The starting design is an 87-residue minibinder set against a bifunctional adenosylcobinamide kinase/adenosylcobinamide-phosphate guanylyltransferase from Eubacteriales. All the structures and outcomes here come from a structural model, so they are plausible predictions that have not been checked by experiment.

Target sequence: MVIKMTILIIGGACQGKRAYATETFSLAPEEILPADSEQITESIRCIDALHLRVKTLIETEDNPKEAFDRLAMLCRDKIVICDDILCGIVPLEPAMREWREYTGRLLCLLAKQADCVIRMQCGIAQIIKGSLNGI

Starting binder sequence: GEEGEKYIIRVQYIEDEEFDIEYYLVTVSLVEDPDDIIFERMAAELYDPEEFKNIEIVFEGTEEELYGKLNYILSKLGVPGDYLSNF

The two are predicted to dock like this:
């Protein structure tokens, strides 16, 4: 069955998100969108490190809102992995604040749209929205 | 004093018209400097808890007790509270 669901996997850095996704969904390396590409081929099932794509977007795009919308569309019907960078002390640098805000906005949008949201901590997965029953 | 600071915890429901999203913004400041935000966190509108929509709480306690209170609030908004311990 071809996956027609959006699945969001979140958690702090190094909490086992990619390993869990790879094992649970049987992802081959070529099914994960390359870091420097937005070319969605039929084989692409997963977008890893979404927070870093947001950072690149902020650093390089003339119109980051249009790039944000494009990135949100890329995530539809995919397994999306993202670090939760929203916790903690207000950053001093404007660029770090902008990165936190754009990532936060995108995560809020995706969590609302997703069929399943999974939190990872220390390699342990907890479903906080939806289910994996349609897979 | 020794461990007793007075904090203002604000939970705001934000309608971000530019991005066409809604979310919660949790902020903390000291009562003595209410405009100087020292902590903030965005949270998705997953659970929609009416009791936290646009509220302000004056909290007196230690920093550890503050983090416990924040952890509770954030968990009710859809942010698992253990994220605060990642720092």
């Amino acid at each position: 069955m071809v996956i027609k669901m959006t699945i969001l996997i979140i958690g702090g850095a190094c909490q086992g998100k990619r390993a869990y996704a790879t094992e649970t969904f049987s992802l081959a390396p070529e099914e994960i969108l390359p870091a420097d590409s937005e070319q969605i081929t039929e084989s692409i099932r997963c977008i890893d490190a979404l927070h870093l794509r947001v950072k690149t977007l902020i650093e390089t795009e003339d119109n980051p809102k249009e790039a944000f919308d494009r990135l949100a569309m890329l995530c539809r019907d995919k397994i999306v992995i993202c670090d939760d960078i929203l916790c903690g002390i207000v950053p001093l640098e404007p660029a770090m604040r902008e990165w936190r805000e754009y990532t936060g906005r995108l995560l809020c949008l995706l969590a609302k749209q997703a069929d399943c949201v999974i939190r990872m901590q220390c390699g342990i997965a907890q479903i906080i929205k939806g289910s994996l029953n349609g897979i | 004093g020794e461990e007793g600071e007075k904090y203002i915890i604000r939970v705001q429901y934000i309608e971000d018209e530019e991005f066409d999203i809604e979310y919660y913004l949790v902020t903390v400041s000291l009562v003595e400097d209410p405009d100087d935000i020292i902590f903030e966190r965005m949270a998705a509108e997953l659970y929609d808890p009416e009791e936290f929509k646009n509220i302000e709480i004056v909290f007196e306690g230690t920093e550890e007790e503050l983090y416990g209170k924040l952890n509770y609030i954030l968990s009710k908004l859809g942010v698992p509270g253990d994220y605060l311990s990642n720092f």

The binder's second strand and the loop before it lie against the target's helices, around Lys65, Arg105 and Lys112. Its third strand follows the target loop from Asp84 to Val90, and its second helix reaches the target's Arg119 and Gln121. Each variant is made from the best design so far, called the template, and compared with it.

The first variant changes the binder's glutamate 40 to arginine, replacing a third-strand residue that rests against the target's Val90. By the model, it is about as likely to bind as before. Arg40 forms a salt bridge with the target's Glu101, while the binder's Asp82 loses a hydrogen bond to Gln121 on the target. Gain and loss may cancel, and the template stays as it is.

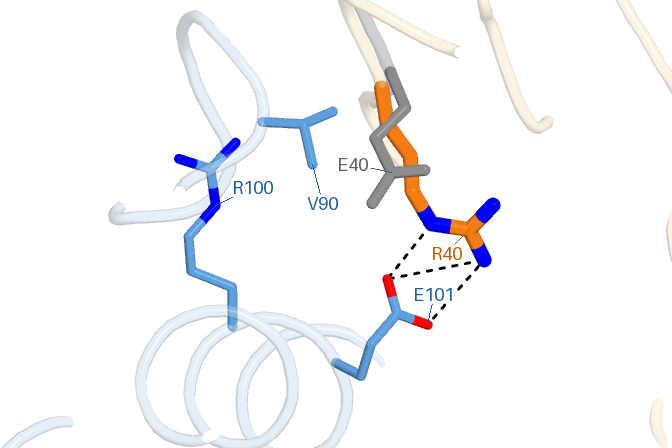
Glutamate 40 to arginine, with the old side chain in gray, the new one in orange and the target's Val90, Arg100 and Glu101 in blue. Only one of the repeated predictions is pictured each time, with dashes for its possible hydrogen bonds; the description keeps to bonds found in a majority of the models.

Next come phenylalanine 19 to glutamine and arginine 41 to proline. The phenylalanine nestles among the target's Lys65, Phe68, Tyr102 and Arg105, while the arginine pairs with its Asp84 and touches Leu86 and Cys87. This variant is much less likely to bind, and the model cannot place it with confidence. Glutamine gives up an aromatic ring and proline removes a backbone hydrogen-bond donor from a strand, so either could be responsible.

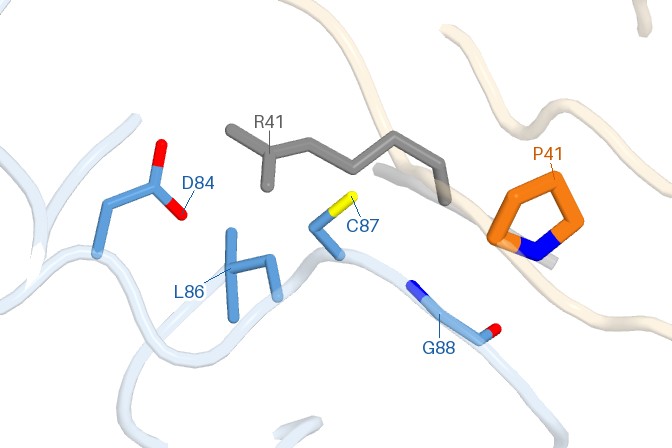
Arginine 41 to proline, laid onto the template's pose beside the target's Asp84, Leu86 and Cys87.

Another variant combines phenylalanine 19 to arginine with methionine 42 to aspartate. Met42 lies on a target helix at Gly104 and Arg105. The model expects a far weaker binder and finds no reliable pose. Both edits put a charge where a nonpolar side chain was nestled, a likely cost that cannot be apportioned between them.

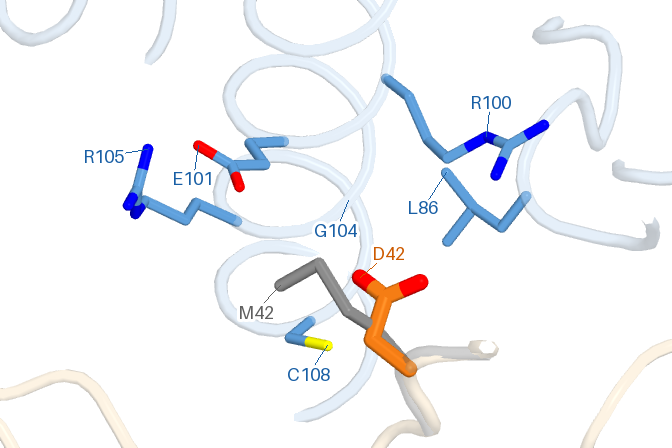
Methionine 42 to aspartate, overlaid on the template's pose near the target's Gly104 and Arg105.

Glutamate 40 to arginine returns, now with isoleucine 38 to tryptophan. Both old residues sit by the target's Val90, with Ile38 only grazing it and Ile89. The result is expected to be a stronger binder, and it becomes the template. Trp38 leans on the target's Ile89 and makes a backbone hydrogen bond with Val90, while Arg40 again pairs with Glu101. Since the arginine alone made no difference, the tryptophan probably supplies the gain, its broad ring suiting this greasy stretch of loop.

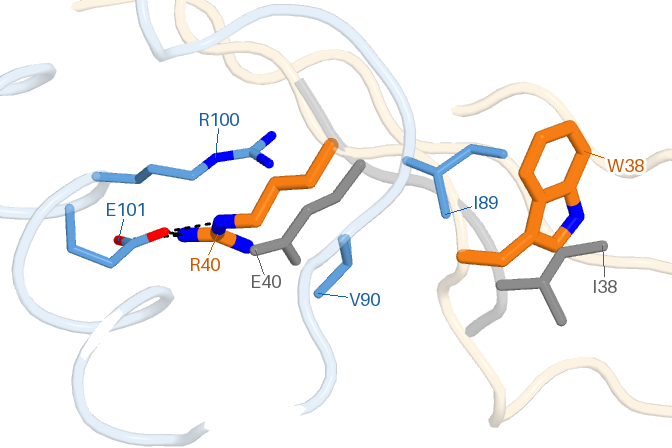
Isoleucine 38 to tryptophan and glutamate 40 to arginine, with the target's Ile89, Val90 and Glu101.

Alanine 44 to proline and proline 80 to valine alter two binder loops. Ala44 touches the target's Cys108, and Pro80 lies against its Arg119 and Ile128. Binding becomes much less likely by the model, which settles on no clear arrangement. Adding or removing a proline changes the shapes a backbone can take, so either loop may be distorted.

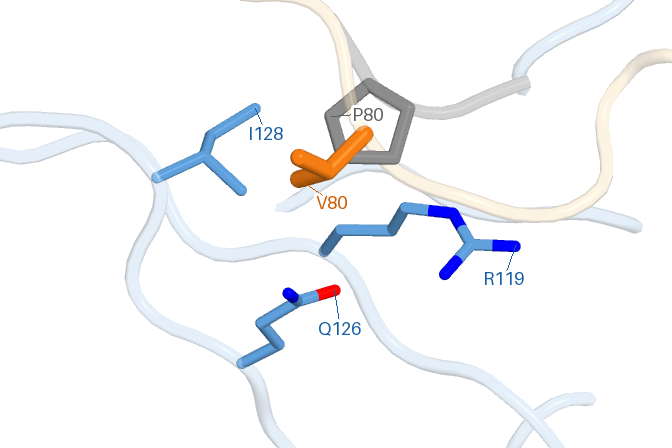
Proline 80 to valine, placed on the template's pose near the target's Arg119 and Ile128.

Phenylalanine 19 to aspartate is tried alone, at the spot enclosed by the target's Lys65, Phe68, Tyr102 and Arg105. A far weaker binder is predicted, with no dependable pose. An acid might seem a good match for two basic neighbors, but lysine and arginine also have long hydrocarbon stems. With the two aromatic residues, these seem to form a pocket that wants a ring.

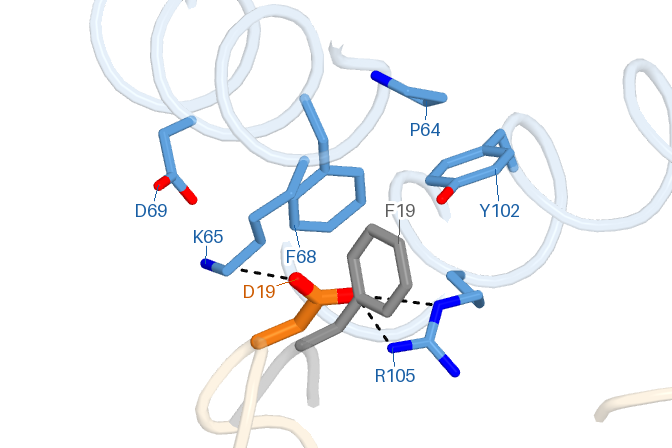
Phenylalanine 19 to aspartate, among the target's Lys65, Phe68, Tyr102 and Arg105.

The next pair is tyrosine 23 to isoleucine and alanine 43 to lysine. Tyr23 rests on the target's Cys108, which Ala43 just brushes. The model rates this variant much less likely to bind and cannot dock it convincingly. Isoleucine may not reach as far as the tyrosine ring, or lysine may be crowded and repelled near the target's Arg105.

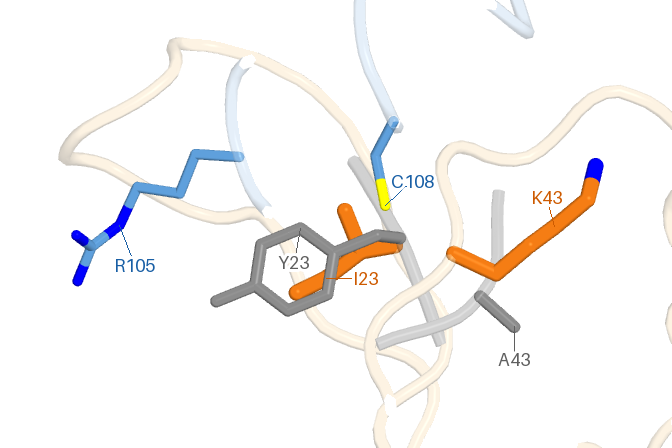
Tyrosine 23 to isoleucine and alanine 43 to lysine, laid onto the template's pose by the target's Arg105 and Cys108.

Arginine 41 to tyrosine comes with leucine 84 to isoleucine. The arginine contacts the target's Asp84 and Leu86, and the binder's Leu84 skims the target's Arg119. Predicted binding is essentially unchanged, and the template is kept. Tyr41 settles against the target's Cys87, while Ile84 makes no lasting contact. Among other shifts, the binder's Asp20 gains a salt bridge to the target's Lys112. The bridge to Asp84 thus appears dispensable, at least when other contacts compensate.

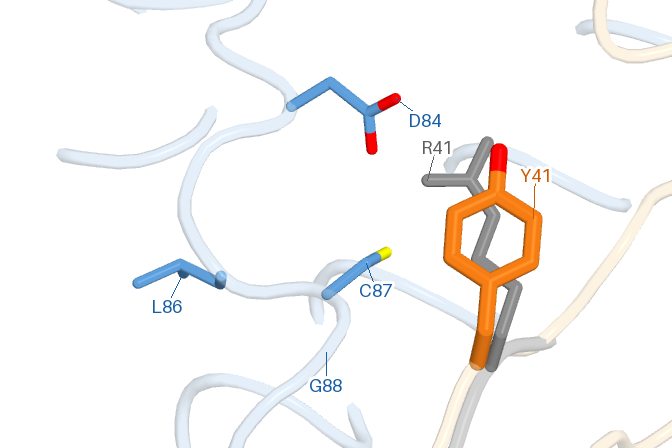
Arginine 41 to tyrosine, alongside the target's Asp84, Leu86 and Cys87.

Glutamate 18 to glutamine is paired with tyrosine 23 to valine. In this template Glu18 only brushes the target's Lys65, and Tyr23 still covers its Cys108. The variant is expected to be a much weaker binder, and its placement is uncertain. Suspicion falls on Tyr23, since both variants that swap it for a smaller, branched residue lose their pose, though neither edit comes alone.

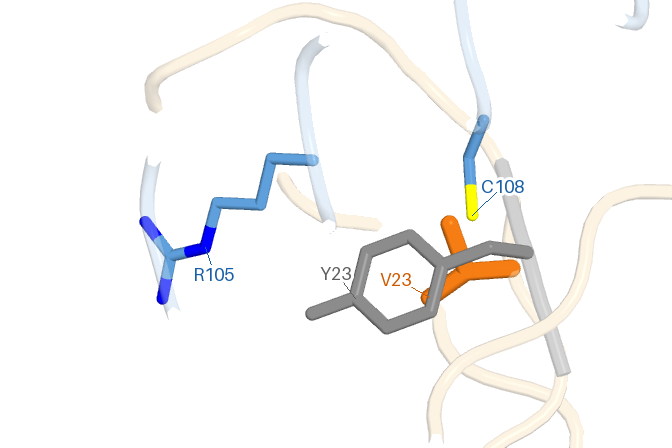
Tyrosine 23 to valine, near the target's Arg105 and Cys108.

Glutamate 5 to lysine reverses a charge on the binder's first strand, at a position with no regular contact with the target. By the model, this variant is more likely to bind, and it takes over as the template. Lys5 also stays clear of the target. Elsewhere, the binder's Glu18 and Asp20 gain backbone hydrogen bonds with the target's Lys65 and Lys112, while two other contacts fade. The effect is presumably indirect, and the contacts do not explain it.

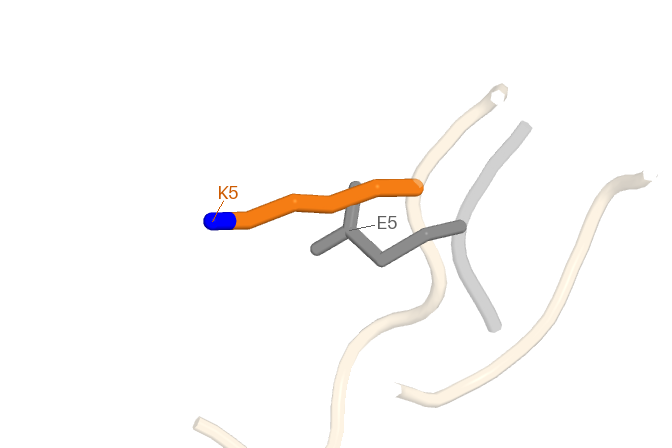
Glutamate 5 to lysine, with no target residue near enough to be drawn.

The following variant makes the edits glutamate 18 to methionine and arginine 41 to glutamate. Glu18 now holds the target's Lys65, while Arg41 pairs with its Asp84 and hydrogen-bonds to the backbone of Leu86. The expected result is a far weaker binder. Met18 scarcely reaches Lys65, and Glu41, despite a new hydrogen bond to the target's Gly88, puts a negative charge next to Asp84. That repulsion is a plausible cause, as is the loosened hold on Lys65.

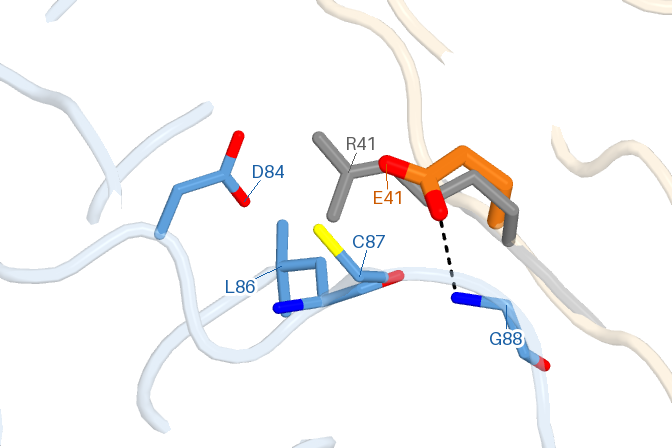
Arginine 41 to glutamate, with the target's Asp84, Leu86 and Gly88.

Arginine 41 to isoleucine is then combined with leucine 46 to glutamine. The arginine starts from the same contacts, and the leucine lies against the target's Ile128 and Lys129. The modelled chance of binding drops sharply. Ile41 touches only the target's Cys87, and Gln46 hardly meets Ile128. Tyrosine was tolerated at position 41 with a similar contact, so the lost nonpolar packing at 46 may matter more, although the edits are not separated.

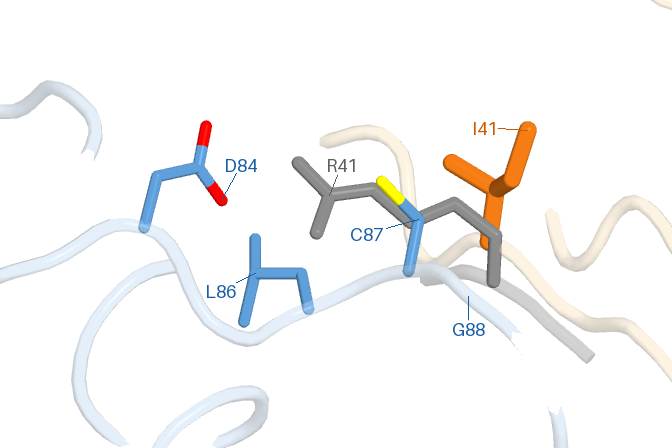
Arginine 41 to isoleucine, beside the target's Asp84, Leu86 and Cys87.

Aspartate 20 to tyrosine arrives with proline 80 to aspartate. Asp20 grips the target's Lys112 through a salt bridge and a backbone hydrogen bond, and Pro80 sits against its Arg119. The model finds this variant far less likely to bind and offers no trustworthy pose. Tyrosine cannot keep the salt bridge, and any attraction between Asp80 and Arg119 may not make up for losing proline's rigid shape.

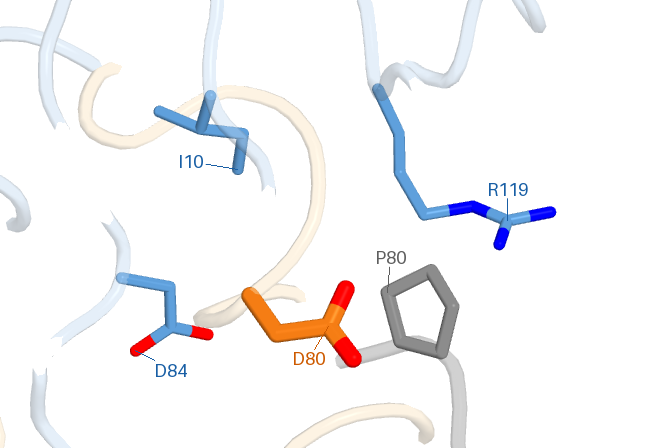
Proline 80 to aspartate, superimposed on the template's pose near the target's Ile10, Asp84 and Arg119.

Phenylalanine 19 to isoleucine puts a different nonpolar residue among the target's Lys65, Phe68, Tyr102 and Arg105. It is expected to be a much weaker binder, with no settled position on the target. Being hydrophobic is apparently not enough here: the pocket seems to need the size and flat face of the ring.

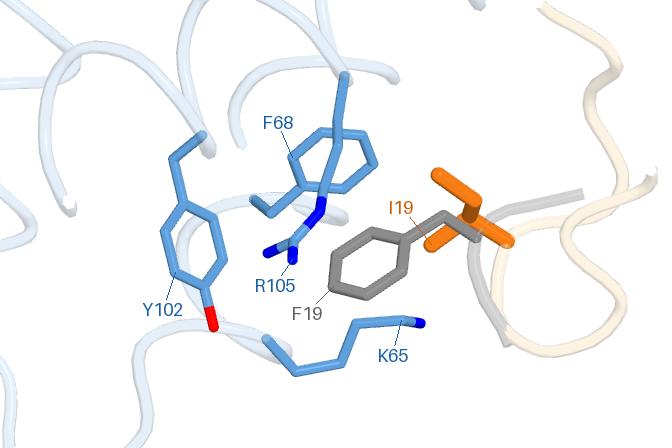
Phenylalanine 19 to isoleucine, set on the template's pose amid the target's Lys65, Phe68, Tyr102 and Arg105.

Tryptophan 38 to isoleucine restores the original residue at a position whose backbone bonds to the target's Val90. Predicted binding weakens greatly. Ile38 keeps that bond, but the binder's Arg40 and Arg41 lose hydrogen bonds to the target's backbone at Gly88 and Leu86. This single edit supports crediting the tryptophan earlier, and suggests that it helps seat the whole strand along the target loop.

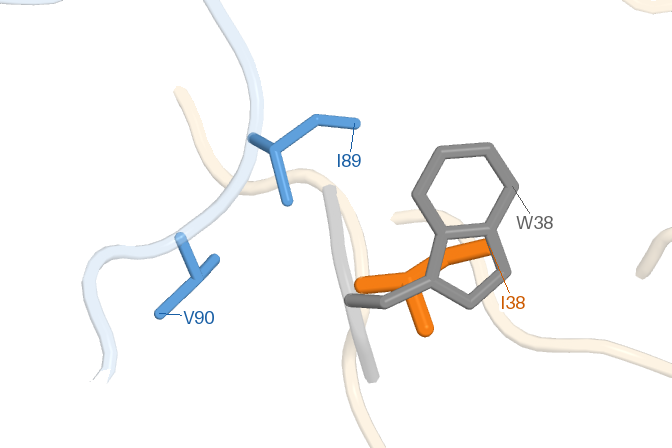
Tryptophan 38 to isoleucine, next to the target's Ile89 and Val90.

Glutamate 45 to proline and leucine 46 to isoleucine change neighbors in a binder loop. Glu45 has no consistent partner, while Leu46 touches the target's Ile128 and Lys129. The model expects a stronger binder, and both edits enter the template. Ile46 fits against the target's Val117 and Ile128, and Pro45 stays off the surface. Isoleucine may suit this nonpolar patch better, or proline may stiffen the loop, so neither can take sole credit.

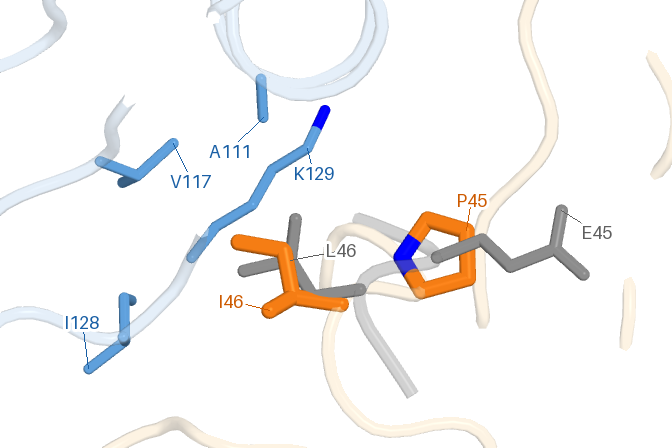
Glutamate 45 to proline and leucine 46 to isoleucine, with the target's Ala111, Val117, Ile128 and Lys129.

That last template is the best design overall, carrying Lys5, Trp38, Arg40, Pro45 and Ile46. By the model, it is far more likely to bind than the starting design, and its interface is predicted with confidence.

Final binder sequence: GEEGKKYIIRVQYIEDEEFDIEYYLVTVSLVEDPDDIWFRRMAAPIYDPEEFKNIEIVFEGTEEELYGKLNYILSKLGVPGDYLSNF

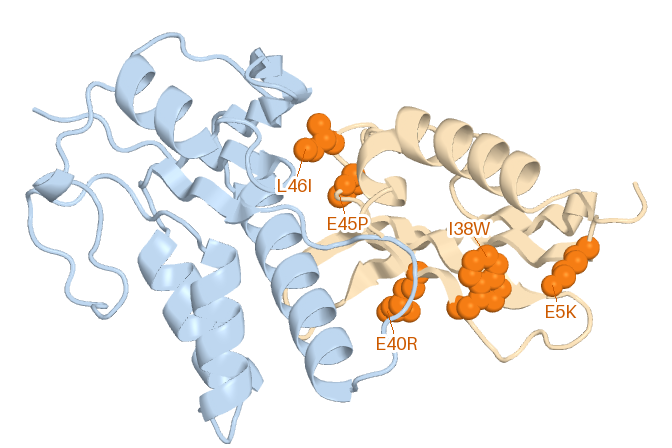
The final complex, with the target in pale blue, the binder in pale orange and the side chains that differ from the start as orange spheres.

Against this target, the predictions most clearly favor two aromatic residues on the binder: phenylalanine at 19, in the pocket between the target's Phe68 and Tyr102, and tryptophan at 38, where the third strand bonds to the target's loop. Isoleucine is a poor substitute for either. Lysine at 5 also helps, for unclear reasons.

With less certainty, because the edits came in pairs, they favor tyrosine at 23 over the target's Cys108, methionine at 42 against its helix, a nonpolar residue at 46 by its Val117 and Ile128, and proline at 80. Acidic residues at 18 and 20 suit the target's Lys65 and Lys112, and position 41 accepts arginine or tyrosine. The model argues against charges in the nonpolar contacts, an acid facing the target's Asp84 and proline within the third strand. Nor does it necessarily reward an extra salt bridge, as Arg40 alone shows.